Reshaping a nanobody against a Streptomyces anti-sigma factor antagonist

The starting design is a 124-residue nanobody that rests all three of its CDR loops against the helices and adjoining loops of a Streptomyces anti-sigma factor antagonist.

Target sequence: MTPPANPHARTRSSGRFTVVEVTGEIDLATADLLAEHLDAASRRETPDVLVDLRRVEFFDCSGLRALCRAEERARRGGGRLRLVVEGRAVRRLLVAARLTDRFPPLAEIPGEEPEFEE

Starting nanobody: QVQLQESGGGLVQPGGSLRLSCAASGRTDDTAVAGWFRQAPGKGREFVASIIIVSDHTDYTDSVKGRFTISRDNAKNTMYLQMNNLKPEDTATYYCARSSSIVGRKKPEDYDHWGQGTQVTVSS

Predicted complex (target, then binder):
């Protein structure tokens, strides 16, 4: 069952994928709001989760912990969890944390048309 | 709000082994990096080893590579330093440390919380 959207996370379908859209600032005070959606998405049967971080304003190690827990859960369920990343901030955090092998970033959601500026 | 307690130090002969433990209590859910430092008399604290919590990536100072192993036990909220093939130059007070940031890992100023230290003495 998909949790209702909150200020930092919203879950939707995109074909076979469960997409968790992340916005705002993810830190120690807000990471549980993200974790709520990640837990639900990663507990599905054979989950195929895309966490869309392209619009996140800030993301730190508390967010990374939530991602790692959900990724492990998805993998144990026979599925996967991947990240959609734009720009350098989240990518640099992944490098600094030594997580780029575990989370090779995607530039866009597979099978969707790229979003262009308005 | 994190308290760190080292244990496992002592006197050992050259070539011997010791296992240091660092038990953490209090709030630990914001820890990004844990590490070990050492300080010989009259010297500053020297980086020994670190582990990035989310990835288990480890780093070691060159003089201990192959001899020391940092590890952790999530269930016990405890970090370890296994020290093998100890040499007299390993004699120091060993400190465990934790940081909420992964930006730096090899300098004492990169760490937010420290234990009180445990003595390791390697002599014949």

Numbering runs sequentially along each chain, rather than following an antibody scheme. Every structure and binding change here is a computer prediction, not an experimental observation.

In CDR1, Asp29 and Thr31 form backbone hydrogen bonds to target Arg65, Asp30 touches target Leu28, and Ala32 meets target Cys61. In CDR2, Ile52 rests on target Ala97, and Val54 on target Leu64, Arg65 and Leu99. Ser55 hydrogen-bonds to the backbone of target Ala97 beside Arg98 and Leu99, while His57 hydrogen-bonds to that same arginine. In CDR3, Ile102 covers target Cys61, Ala96 and Ala97, and Arg105 lies near target Arg98.

Each trial alters the incumbent, the best design so far. Substitutions are always in the nanobody.

1. Q: What does Ser55→Arg do in CDR2? A: It makes a far poorer predicted binder, with no reliable pose. Serine fits against target Arg98 and Leu99 while bonding to the Ala97 backbone. Arginine is probably too long for that space, and it brings positive charge toward Arg98.

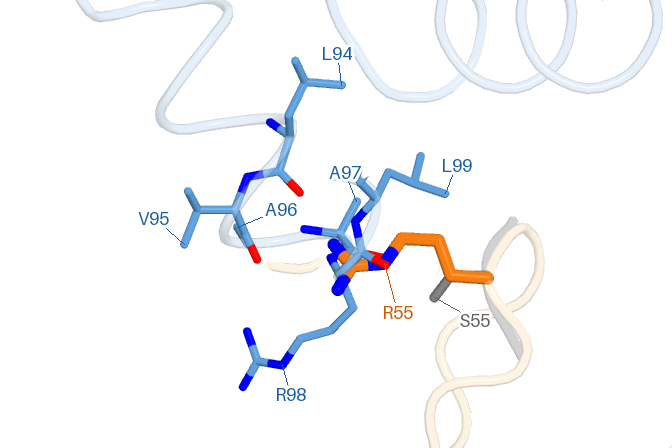
Ser55→Arg laid onto the earlier pose near target Ala97, Arg98 and Leu99, with the old side chain gray, the new one orange and target residues blue. Only one of the repeated predictions is pictured each time, with dashes for its possible hydrogen bonds; some don't hold up in repeat predictions, and the text doesn't count them.

2. Q: How does Thr31→Ala/Ile52→Leu/Ile102→Arg fare? A: It ranks much lower, and the model cannot place it confidently. Thr31's bond to target Arg65 is a backbone one, which alanine could in principle keep. A charge on the largely nonpolar patch of target Cys61, Ala96 and Ala97 is suspect, but so is the reshaping at 52, and the effects cannot be separated.

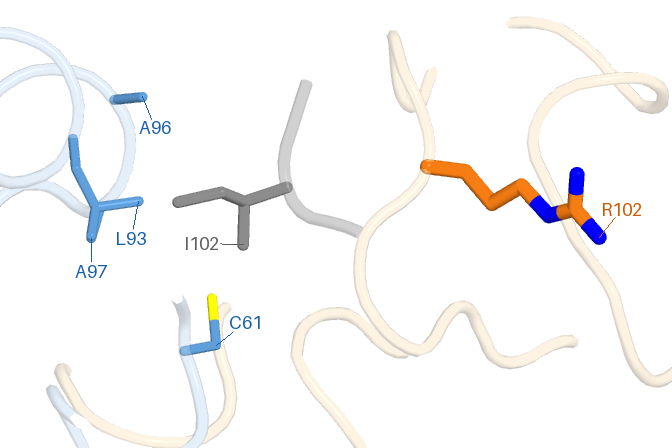
Ile102→Arg laid onto the earlier pose, with target Cys61, Leu93, Ala96 and Ala97.

3. Q: What about Ile52→Lys alone? A: This is expected to hurt badly, and no trustworthy pose emerges. Isoleucine offers a compact hydrocarbon surface to target Ala97. Lysine replaces it with a flexible, charged chain, likely a poor match for alanine's methyl group.

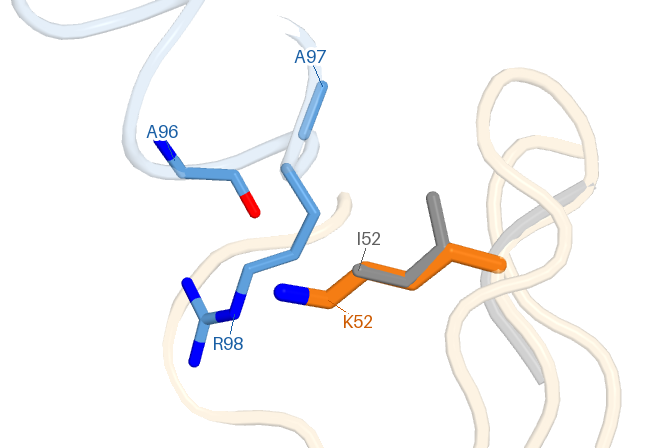
Ile52→Lys laid onto the earlier pose, beside target Ala96, Ala97 and Arg98.

4. Q: And Ile52→Met, which stays nonpolar? A: It too ranks far lower, with its placement uncertain. Charge therefore cannot be the whole story at 52. The contact with target Ala97, or the shape of CDR2 itself, may depend on isoleucine's branched form.

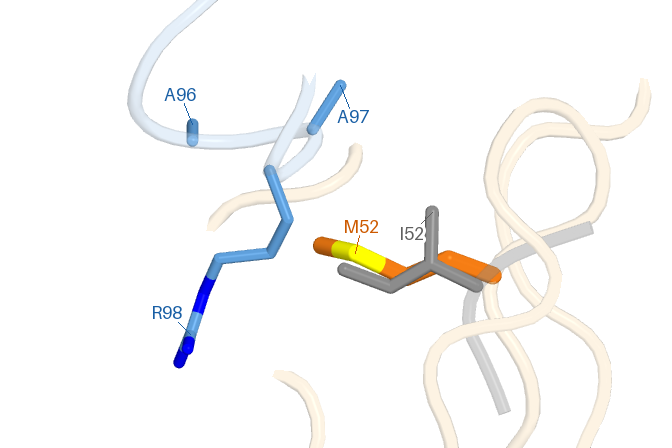
Ile52→Met with target Ala96, Ala97 and Arg98.

5. Q: What follows from Ser55→Thr? A: The substitution is predicted to be very harmful, leaving no dependable pose. Threonine retains a hydroxyl and adds only a methyl group. That suggests very little spare room where serine meets the backbone of target Ala97.

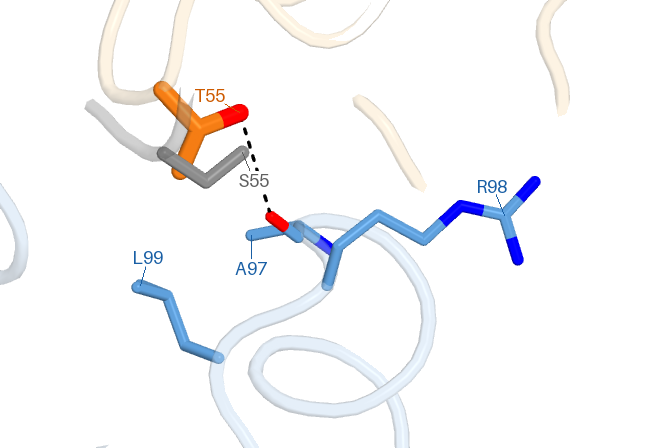
Ser55→Thr with target Ala97, Arg98 and Leu99.

6. Q: How does Ala32→Lys/Ile52→Leu/Arg105→Tyr compare? A: It is a much poorer predicted binder and lacks a convincing pose. It removes a like charge near target Arg98, but also puts lysine by target Cys61, close to Arg65, and reshapes the contact with target Ala97. Leucine at 52 recurs from trial 2, though it is never tested alone.

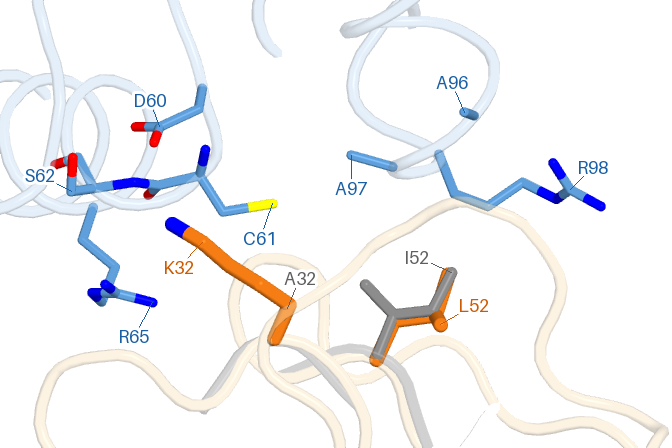
Ile52→Leu and Ala32→Lys laid onto the earlier pose, with target Cys61, Arg65 and Ala97 among the residues drawn.

7. Q: Where does Arg27→Phe/Ile52→Gly/Ile102→Met land? A: It ranks far below the incumbent, again without a settled pose. Arg27 in CDR1 only grazes target Leu28, whereas both isoleucines press on target Ala97. Losing the side chain at 52 is a plausible cause, but the other substitutions may contribute.

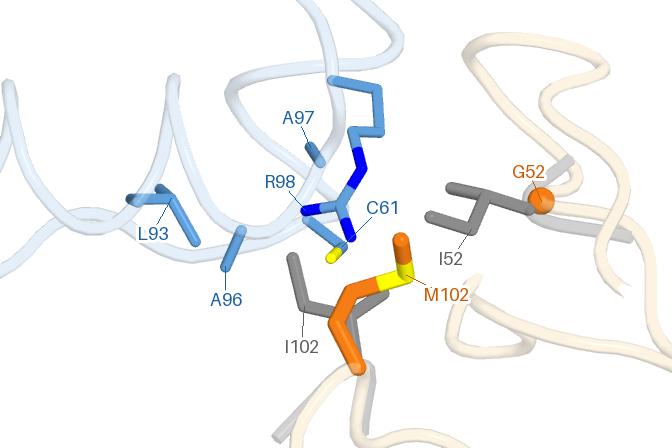
Ile102→Met and Ile52→Gly laid onto the earlier pose, near target Cys61, Leu93, Ala96 and Ala97.

8. Q: What comes of Thr31→Asp/Val54→Ile/Arg105→Ile? A: The combination is expected to hurt. Asp31 keeps the backbone bond to target Arg65, Ile54 adds target Ala97 to valine's contacts, and Ile105 makes no lasting contact. However, Asp30 leaves target Leu28 and Ala32 leaves target Cys61. Those CDR1 losses may outweigh the gain, so the starting design remains the incumbent.

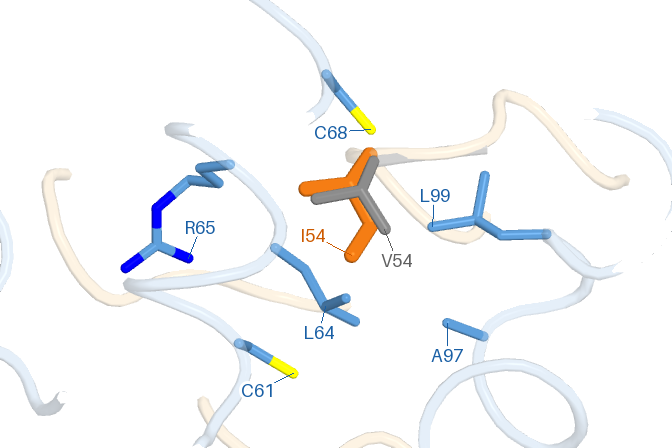
Val54→Ile with target residues including Leu64, Arg65, Ala97 and Leu99.

9. Q: What happens with Ala32→Trp in CDR1? A: The result is a better predicted binder and becomes the incumbent. Alanine reaches only target Cys61, while tryptophan's broad ring also covers Ser62 and Arg65. The backbone bonds from Asp29 and Thr31 to target Arg65 disappear, and Asp29 replaces Asp30 against target Leu28. The wider packing apparently more than pays for those bonds.

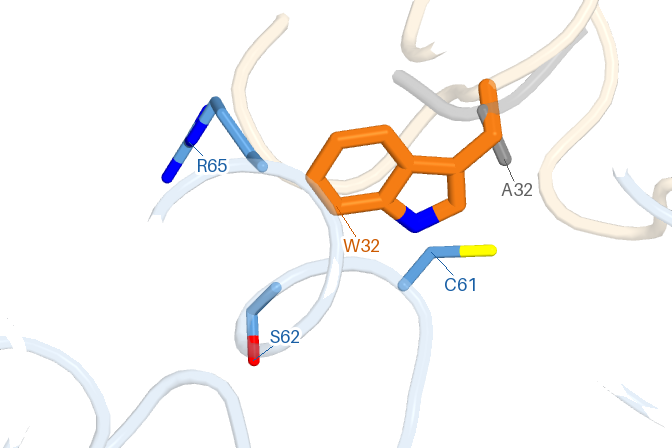
Ala32→Trp with target Cys61, Ser62 and Arg65.

10. Q: What is the effect of Arg27→Tyr? A: It ranks much lower. Neither residue holds a steady contact with the target, so local contacts do not explain the drop. Elsewhere, Trp32 trades target Ser62 and Arg65 for Ala97, Ile102 loses target Cys61, and Asp29 regains its backbone bond to target Arg65. Position 27 may act indirectly, by shaping CDR1.

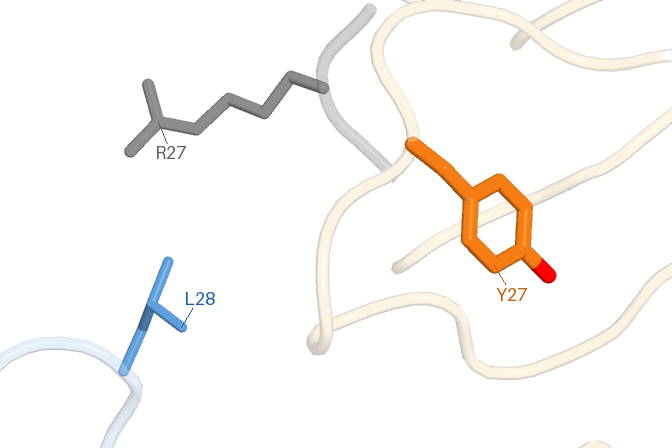
Arg27→Tyr with target Leu28.

11. Q: How does Val103→Phe do in CDR3? A: It is predicted to be helpful and is carried forward with Trp32. Valine has no consistent contact, but phenylalanine reaches target Leu93 and Ala96. The larger ring probably buries nonpolar helix surface that valine leaves uncovered.

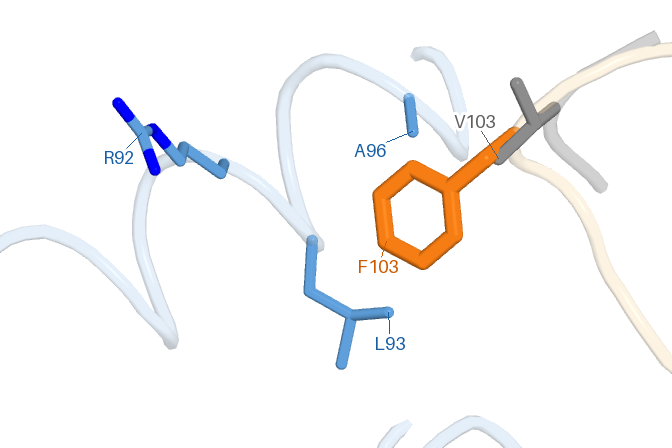
Val103→Phe with target Arg92, Leu93 and Ala96.

12. Q: What about Ile53→Leu/Ile102→Val/Arg105→Thr? A: The trio ranks higher, and all of it joins the incumbent. Position 53 stays off the target. Val102 keeps target Cys61, Ala96 and Ala97 but gives up Leu93, which Ile102 touches in the preceding design, while Phe103 gains target Arg92. Thr105 has no steady contact, but the like charge near target Arg98 is gone, and the nanobody's Asp59 now forms a salt bridge with Arg98. Charge relief is an attractive explanation, though unproven: trials 6 and 8 also remove Arg105, in other combinations, and rank lower.

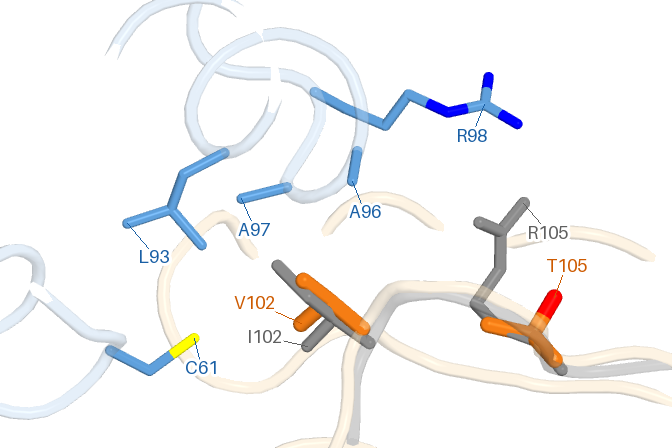
Ile102→Val and Arg105→Thr with target Cys61, Leu93, Ala96, Ala97 and Arg98.

13. Q: In this background, what does Ser55→Tyr do? A: It is expected to hurt severely, and the pose becomes unreliable. Serine still bonds to the backbone of target Ala97 and touches Leu99. Tyrosine carries its hydroxyl at the far end of a bulky ring, consistent with the crowding inferred for arginine and threonine.

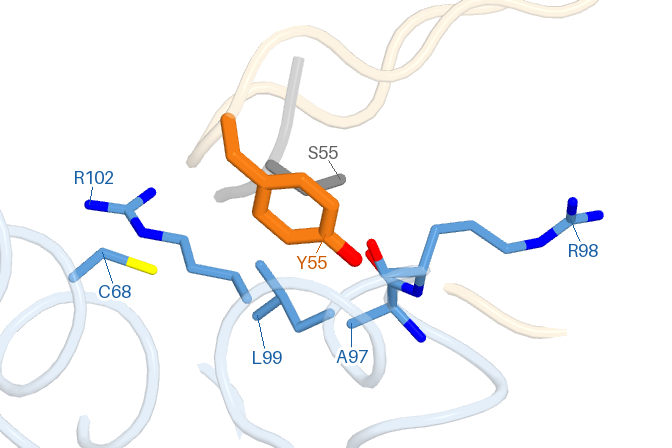
Ser55→Tyr laid onto the earlier pose, with target residues including Ala97, Arg98 and Leu99.

14. Q: How does Phe103→Met compare? A: Methionine makes a poorer predicted binder, so phenylalanine stays. Contact with target Leu93 and Ala96 survives, but contact with Arg92 does not. A flat, rigid ring seems to cover this stretch of helix better than a slim, flexible chain.

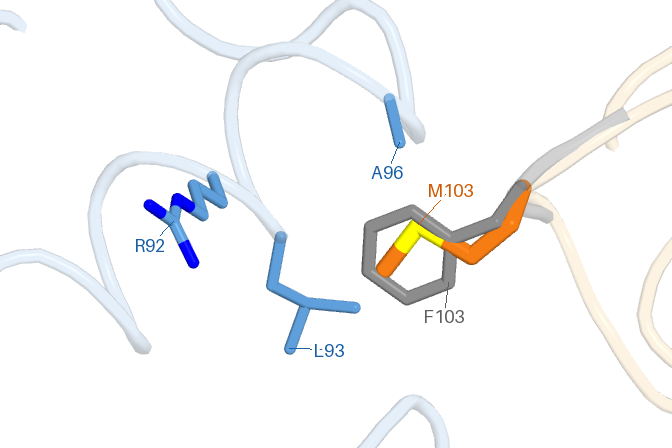
Phe103→Met with target Arg92, Leu93 and Ala96.

15. Q: What results from Asp29→Gly/Ser55→Lys/Phe103→Tyr? A: It ranks far lower, with no credible pose. Glycine removes a side chain by target Leu28, lysine removes serine's hydroxyl by target Ala97, and tyrosine adds polarity near target Leu93. Given the earlier results at 55, lysine could suffice, so this says little about tyrosine at 103.

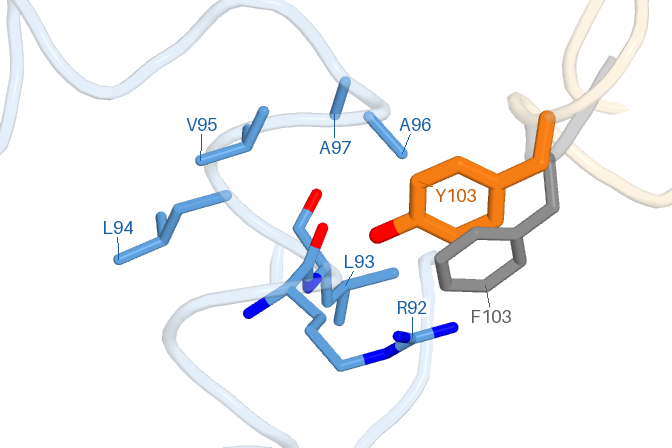
Phe103→Tyr laid onto the earlier pose, along target Arg92 through Ala97.

16. Q: And Ile52→Asp/Ser55→Gly/Val102→Thr? A: These are predicted to be very harmful together, and the model finds no firm placement. Polar groups replace hydrocarbon at both 52 and 102, facing target Ala97, while glycine lacks the serine hydroxyl. Any or all could be responsible.

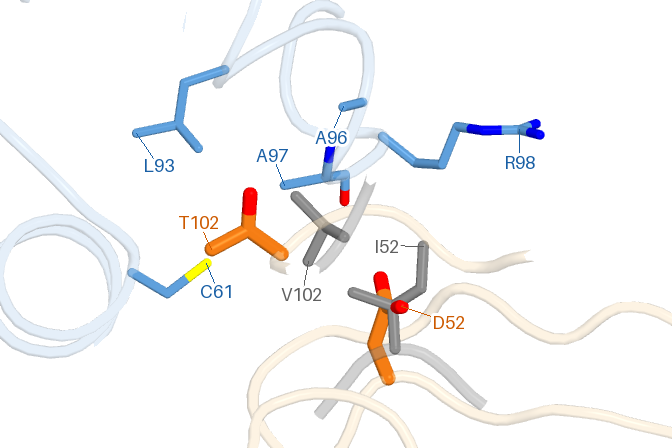
Val102→Thr and Ile52→Asp laid onto the earlier pose, with target Cys61, Leu93, Ala96, Ala97 and Arg98.

The overall best is the design from trial 12, carrying Ala32→Trp/Ile53→Leu/Ile102→Val/Val103→Phe/Arg105→Thr. It is a far better predicted binder than the start, and its interface is modelled with confidence.

Final nanobody: QVQLQESGGGLVQPGGSLRLSCAASGRTDDTWVAGWFRQAPGKGREFVASIILVSDHTDYTDSVKGRFTISRDNAKNTMYLQMNNLKPEDTATYYCARSSSVFGTKKPEDYDHWGQGTQVTVSS

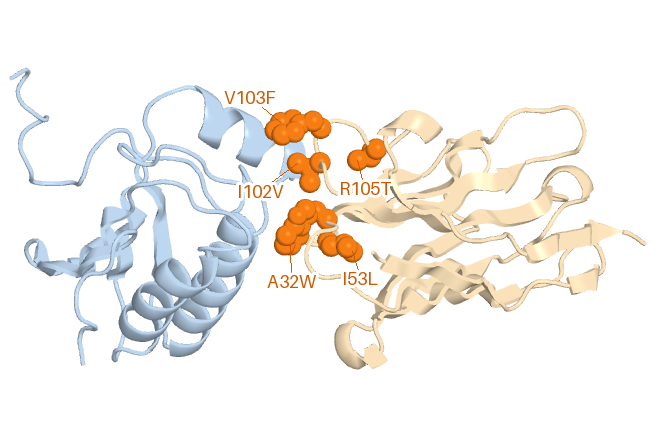
The whole final complex, with the target pale blue, the nanobody pale orange and side chains that differ from the start as orange spheres.

For this target, the predictions favor a close-fitting center flanked by aromatic rings. Around target Ala97, that means Ile52, a small hydrogen-bonding Ser55, and a branched nonpolar residue such as valine at 102. On the flanks, they favor tryptophan at 32 over target Cys61, Ser62 and Arg65, and phenylalanine at 103 over target Arg92, Leu93 and Ala96. Asp29 against target Leu28 and Val54 against target Arg65 round out the packing.

Target Arg98 is met by His57 and Asp59, and a neutral residue at 105 may suit it, although that substitution is never isolated. The predictions argue against enlarging Ser55, even by a methyl group, and against replacing Ile52, even with nonpolar methionine. They also disfavor methionine at 103 and tyrosine at 27, a position that appears to matter despite having no steady contact with the target.